User: A glutamine sits among the hydrophobic side chains of a strand in my target, a NUDIX domain-containing protein from Cupriavidus. What does a minibinder need to cover that site?

Target: MKTKVRATVVCTRGGRILLVTKDDSRWALPGGRPGKAEVLASAAARVLYEETTLIAKGREFLFQVIVATTVHHVFVANISKTDAAMPGKEIQRCQWFAPSELDEIVVSPTTRHIIEGFCIVRNR

Starting binder: MVRELFNKWAQLSFELSELDPDAWVKIYLEAQDPIFGSMKAGDDKKSIKLLRKFIKKLEKAIKKARQ

In silico complex, binder last:
């Protein structure tokens, strides 16, 4: 079975997690495919910048998740406390959500699964 | 204990996924739901057992891939 590879990024600030939406119908974590010969940690930083203009000062690999035929490599990005997220490449909006707010918006099933895993790992 | 084993499992999984993606996919598909499920339930004893099991599988597969 062939799988697609994505770098998927969790940014947290003040207990909230950054999500993006391309069309206001569905929110997701920032993420994208690595370029040819691109290390996944570099792809995580690049995609975060392209989609949100945030500059990752550091990135930590957290875990993988397979959903359908896609492998998400989940990174936590360390960003400045004061940098504003601004919608970039093909992104209509960026917004910070508390985990409790995720039940009140339409979130991709993959993003919900990854955030759940992130919260489980953080609480241990 | 659970967090340390989880981190080890995640790092070994990443390593195998680069060395032998086909071997990694088989192991990870077996592992991911039970591990995250037991951790979500707060079942530390089950989580430790599962993590140790899959760490051993990953270590064996990594050793084979490097031969």
């Amino acid at each position: 079975m062939k799988t697609k590879v994505r770098a998927t990024v969790v940014c947290t600030r003040g207990g909230r997690i950054l999500l993006v939406t391309k069309d206001d119908s569905r929110w997701a974590l920032p993420g994208g495919r690595p370029g040819k010969a691109e290390v996944l940690a570099s792809a995580a930083a690049r995609v975060l910048y392209e989609e949100t203009t945030l500059i990752a000062k550091g990135r930590e690999f957290l875990f993988q998740v397979i959903v359908a035929t896609t492998v998400h490599h989940v990174f936590v990005a360390n960003i400045s406390k004061t940098d504003a997220a601004m919608p970039g490449k093909e992104i209509q909006r960026c917004q910070w959500f508390a985990p409790s707010e995720l039940d009140e918006i339409v979130v991709s099933p993959t993003t919900r699964h990854i955030i759940e895993g992130f919260c489980i790992v953080r609480n241990r | 204990m659970v967090r340390e084993l989880f981190n080890k499992w995640a790092q070994l999984s990443f390593e195998l996924s680069e060395l032998d993606p086909d071997a990694w996919v088989k192991i990870y598909l077996e592992a991911q739901d039970p591990i995250f499920g037991s951790m979500k339930a707060g079942d530390d004893k089950k989580s430790i057992k599962l993590l140790r099991k899959f760490i051993k599988k990953l270590e064996k597969a990594i050793k084979k891939a490097r031969q």

Expert: The structures and outcomes here all come from computation, with no affinity measured. That glutamine is target Gln64, which hydrogen bonds with binder Ser17, Trp24 and Tyr28. The binder's first helix covers target Phe61 and Phe63, while its second reaches Ile66 and the target helix bearing Ile120.

User: What does Arg3Trp do in the binder's first helix?

Expert: It is predicted to diminish binding, so the start remains the current lead. Tryptophan rests against target Val121 and Arg124 but loses arginine's hydrogen bond to the Arg124 backbone. Binder Met39 also loses its bond to Arg124. The added packing apparently cannot compensate.

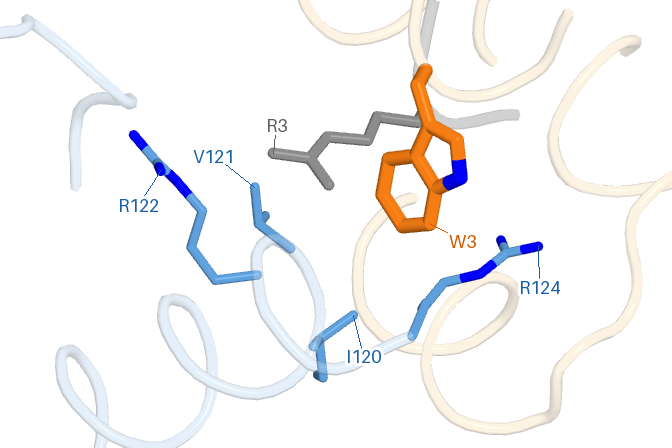
Arg3Trp near target Ile120, Val121, Arg122 and Arg124, with the old side chain gray, the new one orange and target residues blue. Dashes in these pictures mark polar contacts in a single prediction; a bond that most other predictions lack is treated as absent in the text.

User: And Asp44Glu, in the third helix?

Expert: This change is predicted to be harmless but no help, and is not kept. The longer acid loses the salt bridge to target Arg124, suggesting that this pairing contributes little.

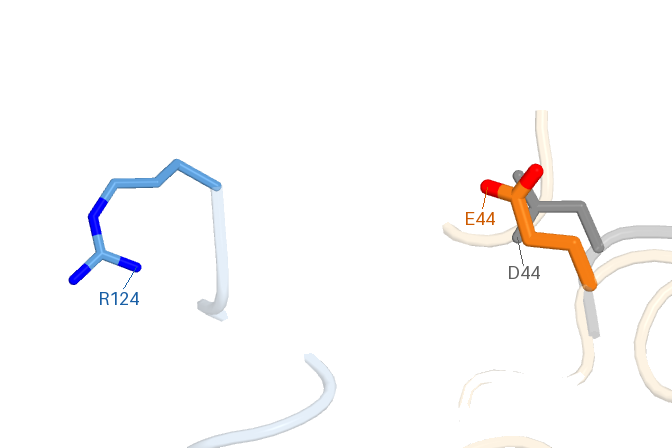
Asp44Glu with target Arg124.

User: How about Val2Asn/Gln11Asn?

Expert: The pair is favored by the calculation and becomes the current lead. Binder position 2, in a loop, has no lasting target contact either way, and position 11, in the first helix, still only grazes target Phe61. The backbone bond from binder Met39 to target Arg124 disappears. These contacts don't explain the gain, and neither change can be credited alone.

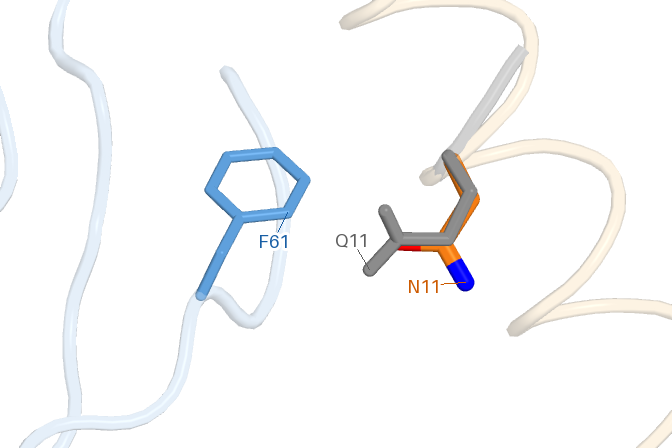
Gln11Asn with target Phe61.

User: What if Asn11His follows?

Expert: Expected affinity stays about the same, so asparagine remains. Histidine's ring makes fuller contact with target Phe61, without evident benefit.

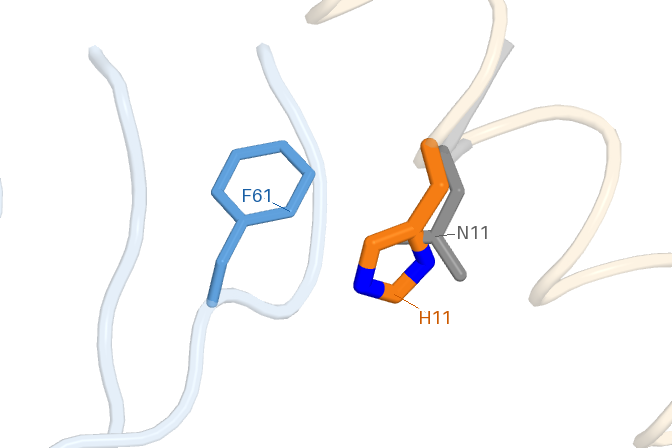
Asn11His beside target Phe61.

User: What about Tyr28His, in the second helix?

Expert: It is expected to enhance affinity and is carried forward. Like tyrosine, histidine hydrogen bonds to the backbone of target Gln64 and lies against Gln64 and Ile66. The smaller ring may fit the strand more comfortably, though the unchanged contacts leave the reason open.

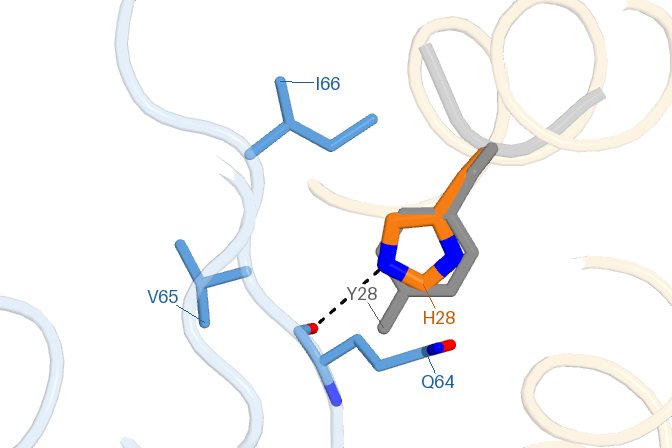
Tyr28His with target Gln64, Val65 and Ile66.

User: And His28Gln at the same position?

Expert: The calculation has no real preference, and histidine stays. Glutamine keeps the backbone bond and the contact with target Ile66 but stops packing against Gln64. Meanwhile, binder Val25 reaches Ile66, and the backbone of binder Phe14 bonds to Gln64. A ring seems optional here when the hydrogen bond survives.

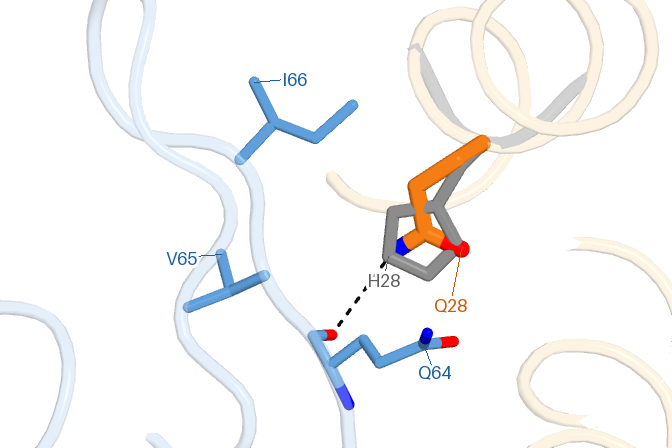
His28Gln alongside target Gln64, Val65 and Ile66.

User: How does Phe14Val fare, in the first helix?

Expert: This mutant is expected to be a weaker binder and is dropped. Phenylalanine spans target Leu40, Phe61 and His73, whereas valine meets Phe61 and Gln64, probably filling the patch less well. Binder Ala10 also loses target Phe63, and binder Arg3 approaches the like charge of target Arg122.

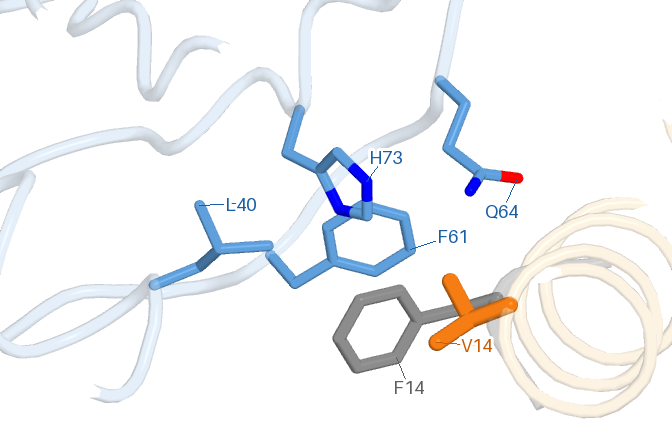
Phe14Val with target Leu40, Phe61, Gln64 and His73.

User: What happens with Trp24Phe, in the second helix?

Expert: It is predicted to boost binding and joins the current lead. Phenylalanine gives up tryptophan's hydrogen bond to target Gln64 but still nestles against Gln64, Ile66 and Val71. Binder Met1 now meets target Val121, binder Val25 meets Ile66, and the backbone of binder Phe14 bonds to Gln64. The smaller ring may let its neighbors settle onto the target.

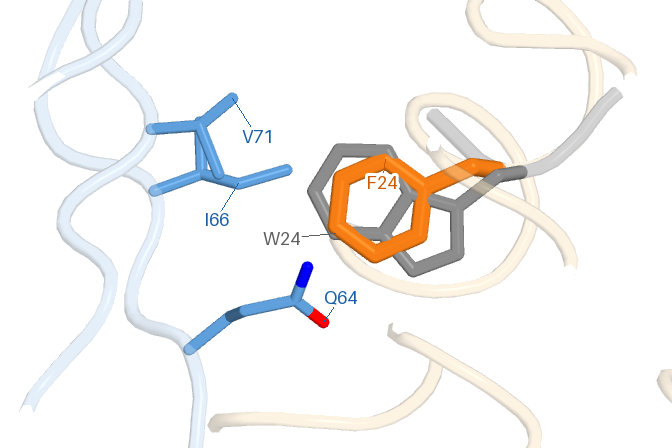
Trp24Phe with target Gln64, Ile66 and Val71.

User: And Ala10Pro/Phe14Leu?

Expert: The calculation strongly disfavors this pair, which is discarded. In the current lead, Ala10 touches target Phe63 and Phe14 covers the neighboring patch, but the mutant cannot be placed reliably on the target. Proline may disrupt the first helix, since it lacks a backbone amide hydrogen, though this mutant alone cannot separate the changes.

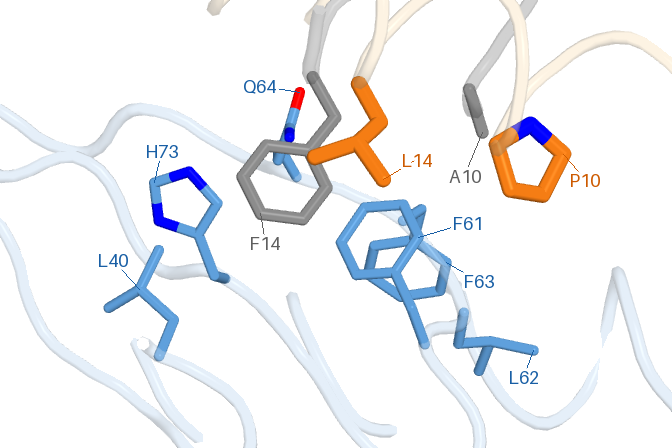
Ala10Pro/Phe14Leu with target Leu40, Phe61, Leu62, Phe63, Gln64 and His73.

User: What does Phe14Thr do?

Expert: It is predicted to be harmful, so phenylalanine stays. Threonine hydrogen bonds to target Gln64 but gives up Leu40, Phe61 and His73. Binder Ser17 loses its own bond to Gln64, and binder Ala10 shifts from target Phe63 to Phe61. A small polar group seems a poor substitute for hydrophobic cover.

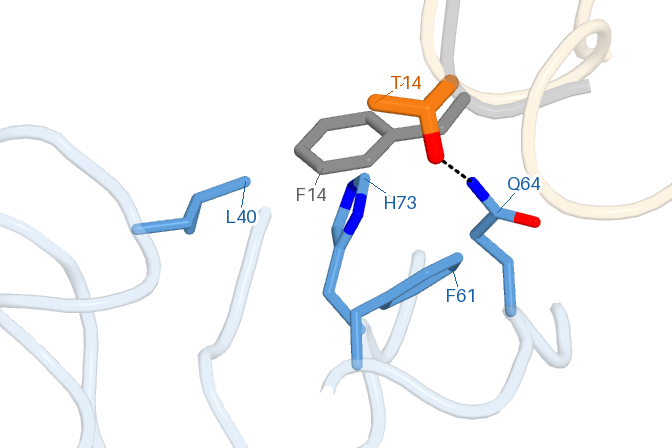
Phe14Thr near target Leu40, Phe61, Gln64 and His73.

User: How about Met1Ser, at the binder's tip?

Expert: Predicted binding is essentially unchanged, and methionine is retained. Serine loses the contact with target Val121, while binder Met39 gains one with target Arg124. This loop position appears to carry little of the interface.

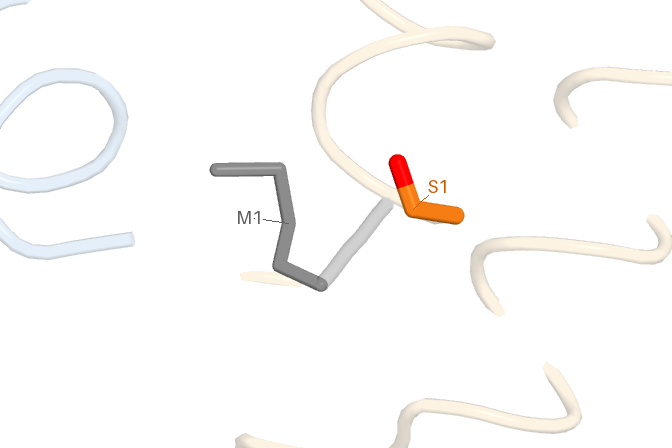
Met1Ser, with the old binder laid onto the new pose.

User: And Phe14Ile?

Expert: It is expected to reduce affinity and is set aside. Like valine, isoleucine touches target Phe61 and Gln64 but misses Leu40 and His73, and binder Ala10 again loses target Phe63. The backbone bond to Gln64 goes too. Hydrophobicity alone seems insufficient.

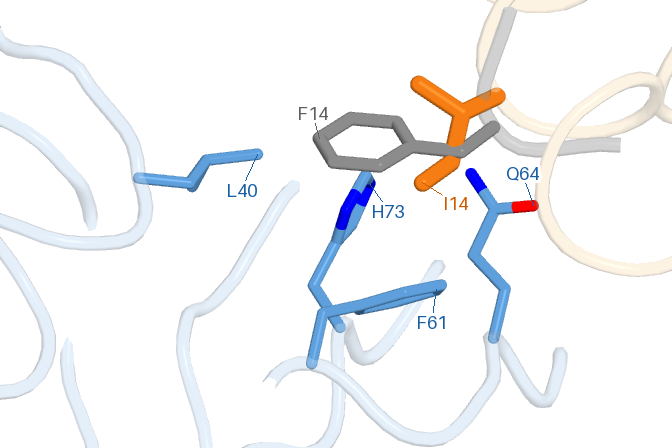
Phe14Ile with target Leu40, Phe61, Gln64 and His73.

User: What comes of Gln32Trp, in the second helix?

Expert: The prediction is neutral, so glutamine remains. Its hydrogen bond to the backbone of target Ile66 gives way to tryptophan's packing against target Phe63, Val65 and His113. Binder Phe36 and Met39 gain contacts on the target helix, while binder Met1 and Ala10 lose theirs with Val121 and Phe63. Gains and losses may cancel.

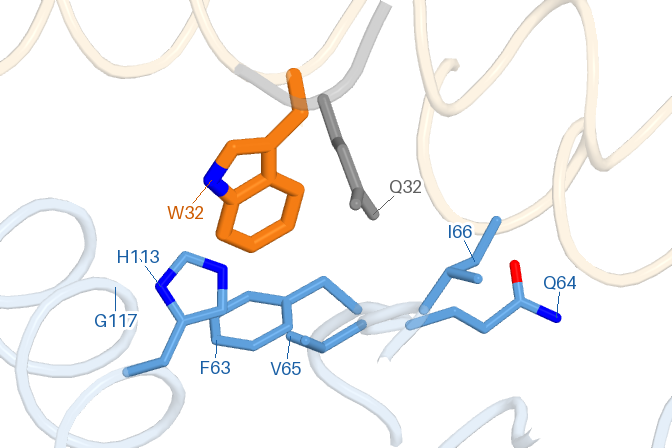
Gln32Trp with target Phe63, Gln64, Val65, Ile66, His113 and Gly117.

User: What about Phe24Ser/Lys40Ile, both in that helix?

Expert: Together they are predicted to diminish binding, and neither is kept. Serine merely brushes target Gln64, giving up Ile66 and Val71, while isoleucine contacts target Ile120 as lysine does. Losing the ring is the likelier cause, but neither change is tested alone.

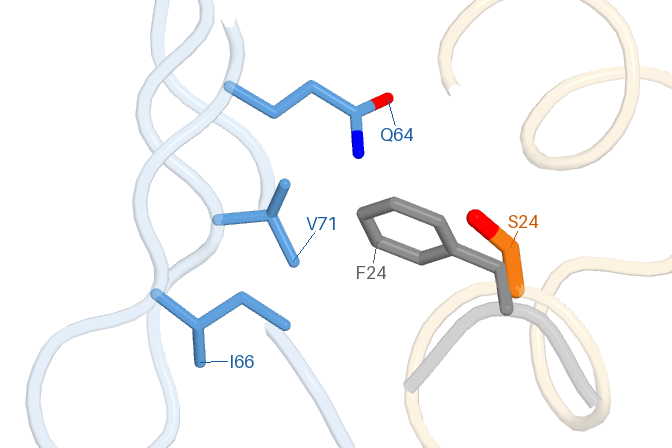
Phe24Ser with target Gln64, Ile66 and Val71.

User: And Arg3Tyr?

Expert: This mutant is expected to bind about as well as the current lead, which stands. Arginine here bonds to the backbones of target Val121 and Arg122 but sits near Arg122's positive charge. Tyrosine instead leans on target Val121 and Arg124, so relief from repulsion may offset the lost bonds.

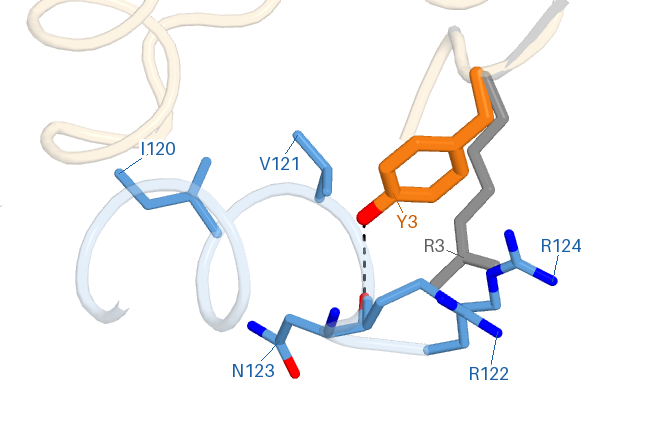
Arg3Tyr with target Ile120, Val121, Arg122, Asn123 and Arg124.

User: How does Asp22Glu do, in the second helix?

Expert: It is neither favored nor disfavored by the calculation, and is not adopted. Aspartate only skims target Met1 and glutamate has no stable partner, as might be expected at the interface's edge.

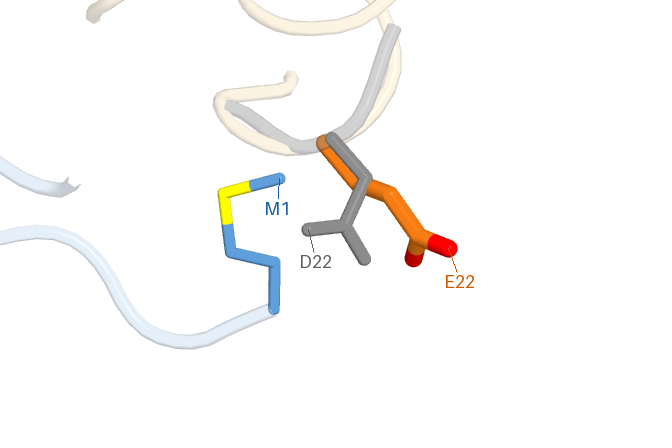
Asp22Glu with target Met1.

User: What about Phe14Leu alone?

Expert: It is predicted to be harmless, though with no gain phenylalanine stays. Leucine loses target Leu40 and His73 but keeps Phe61 and the backbone bond to Gln64, so covering the whole patch seems unnecessary. Valine, threonine and isoleucine all branch at the beta carbon, which may suit this helix poorly. The result also implicates proline in the outcome of Ala10Pro/Phe14Leu.

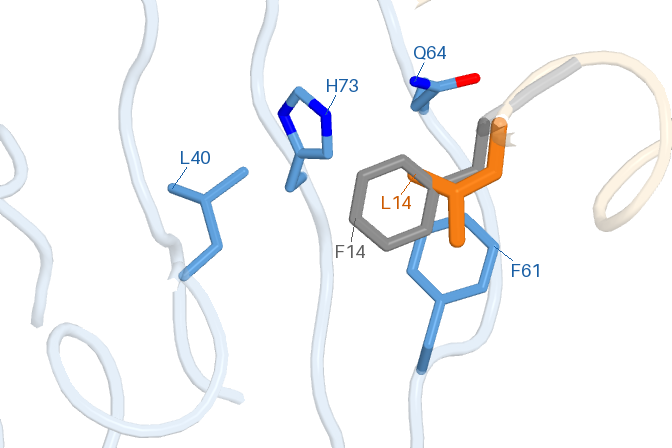
Phe14Leu with target Leu40, Phe61, Gln64 and His73.

User: Which design comes out best overall?

Expert: The one carrying Val2Asn/Gln11Asn/Trp24Phe/Tyr28His. It is expected to be a far stronger binder than the start, and its interface is predicted with confidence.

Final binder: MNRELFNKWANLSFELSELDPDAFVKIHLEAQDPIFGSMKAGDDKKSIKLLRKFIKKLEKAIKKARQ

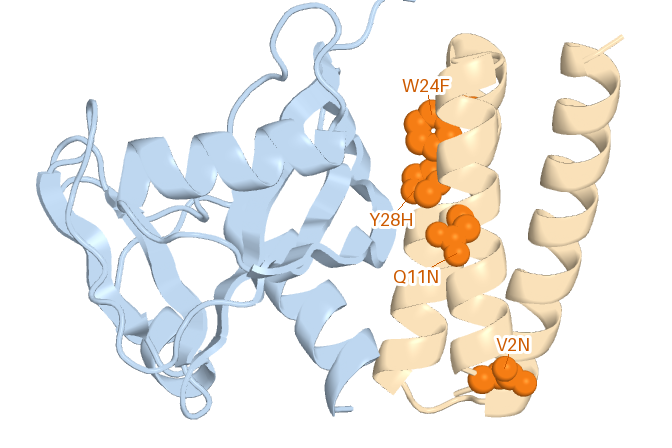
The final complex, with the target pale blue, the binder pale orange and side chains that differ from the start as orange spheres.

User: So what does this target want from a binder?

Expert: The predictions favor hydrophobic cover around target Gln64, combined with hydrogen bonds to its strand. Binder position 14 suits phenylalanine or leucine against target Phe61. Position 24 suits phenylalanine over tryptophan against target Ile66 and Val71. Position 28 suits histidine or glutamine, both smaller than tyrosine and able to bond to the strand's backbone. Asparagines at 2 and 11 are favored as a pair, for unclear reasons.

Binder Phe6, Ala10 and Phe36 cover target Phe63, Ser17 bonds to target Gln64, and Met39 and Lys40 meet target Ile120, though none is varied alone. Most changes at the periphery make little predicted difference. The calculations argue against beta-branched residues at 14 and tryptophan at 3, and probably against proline at 10 and serine at 24.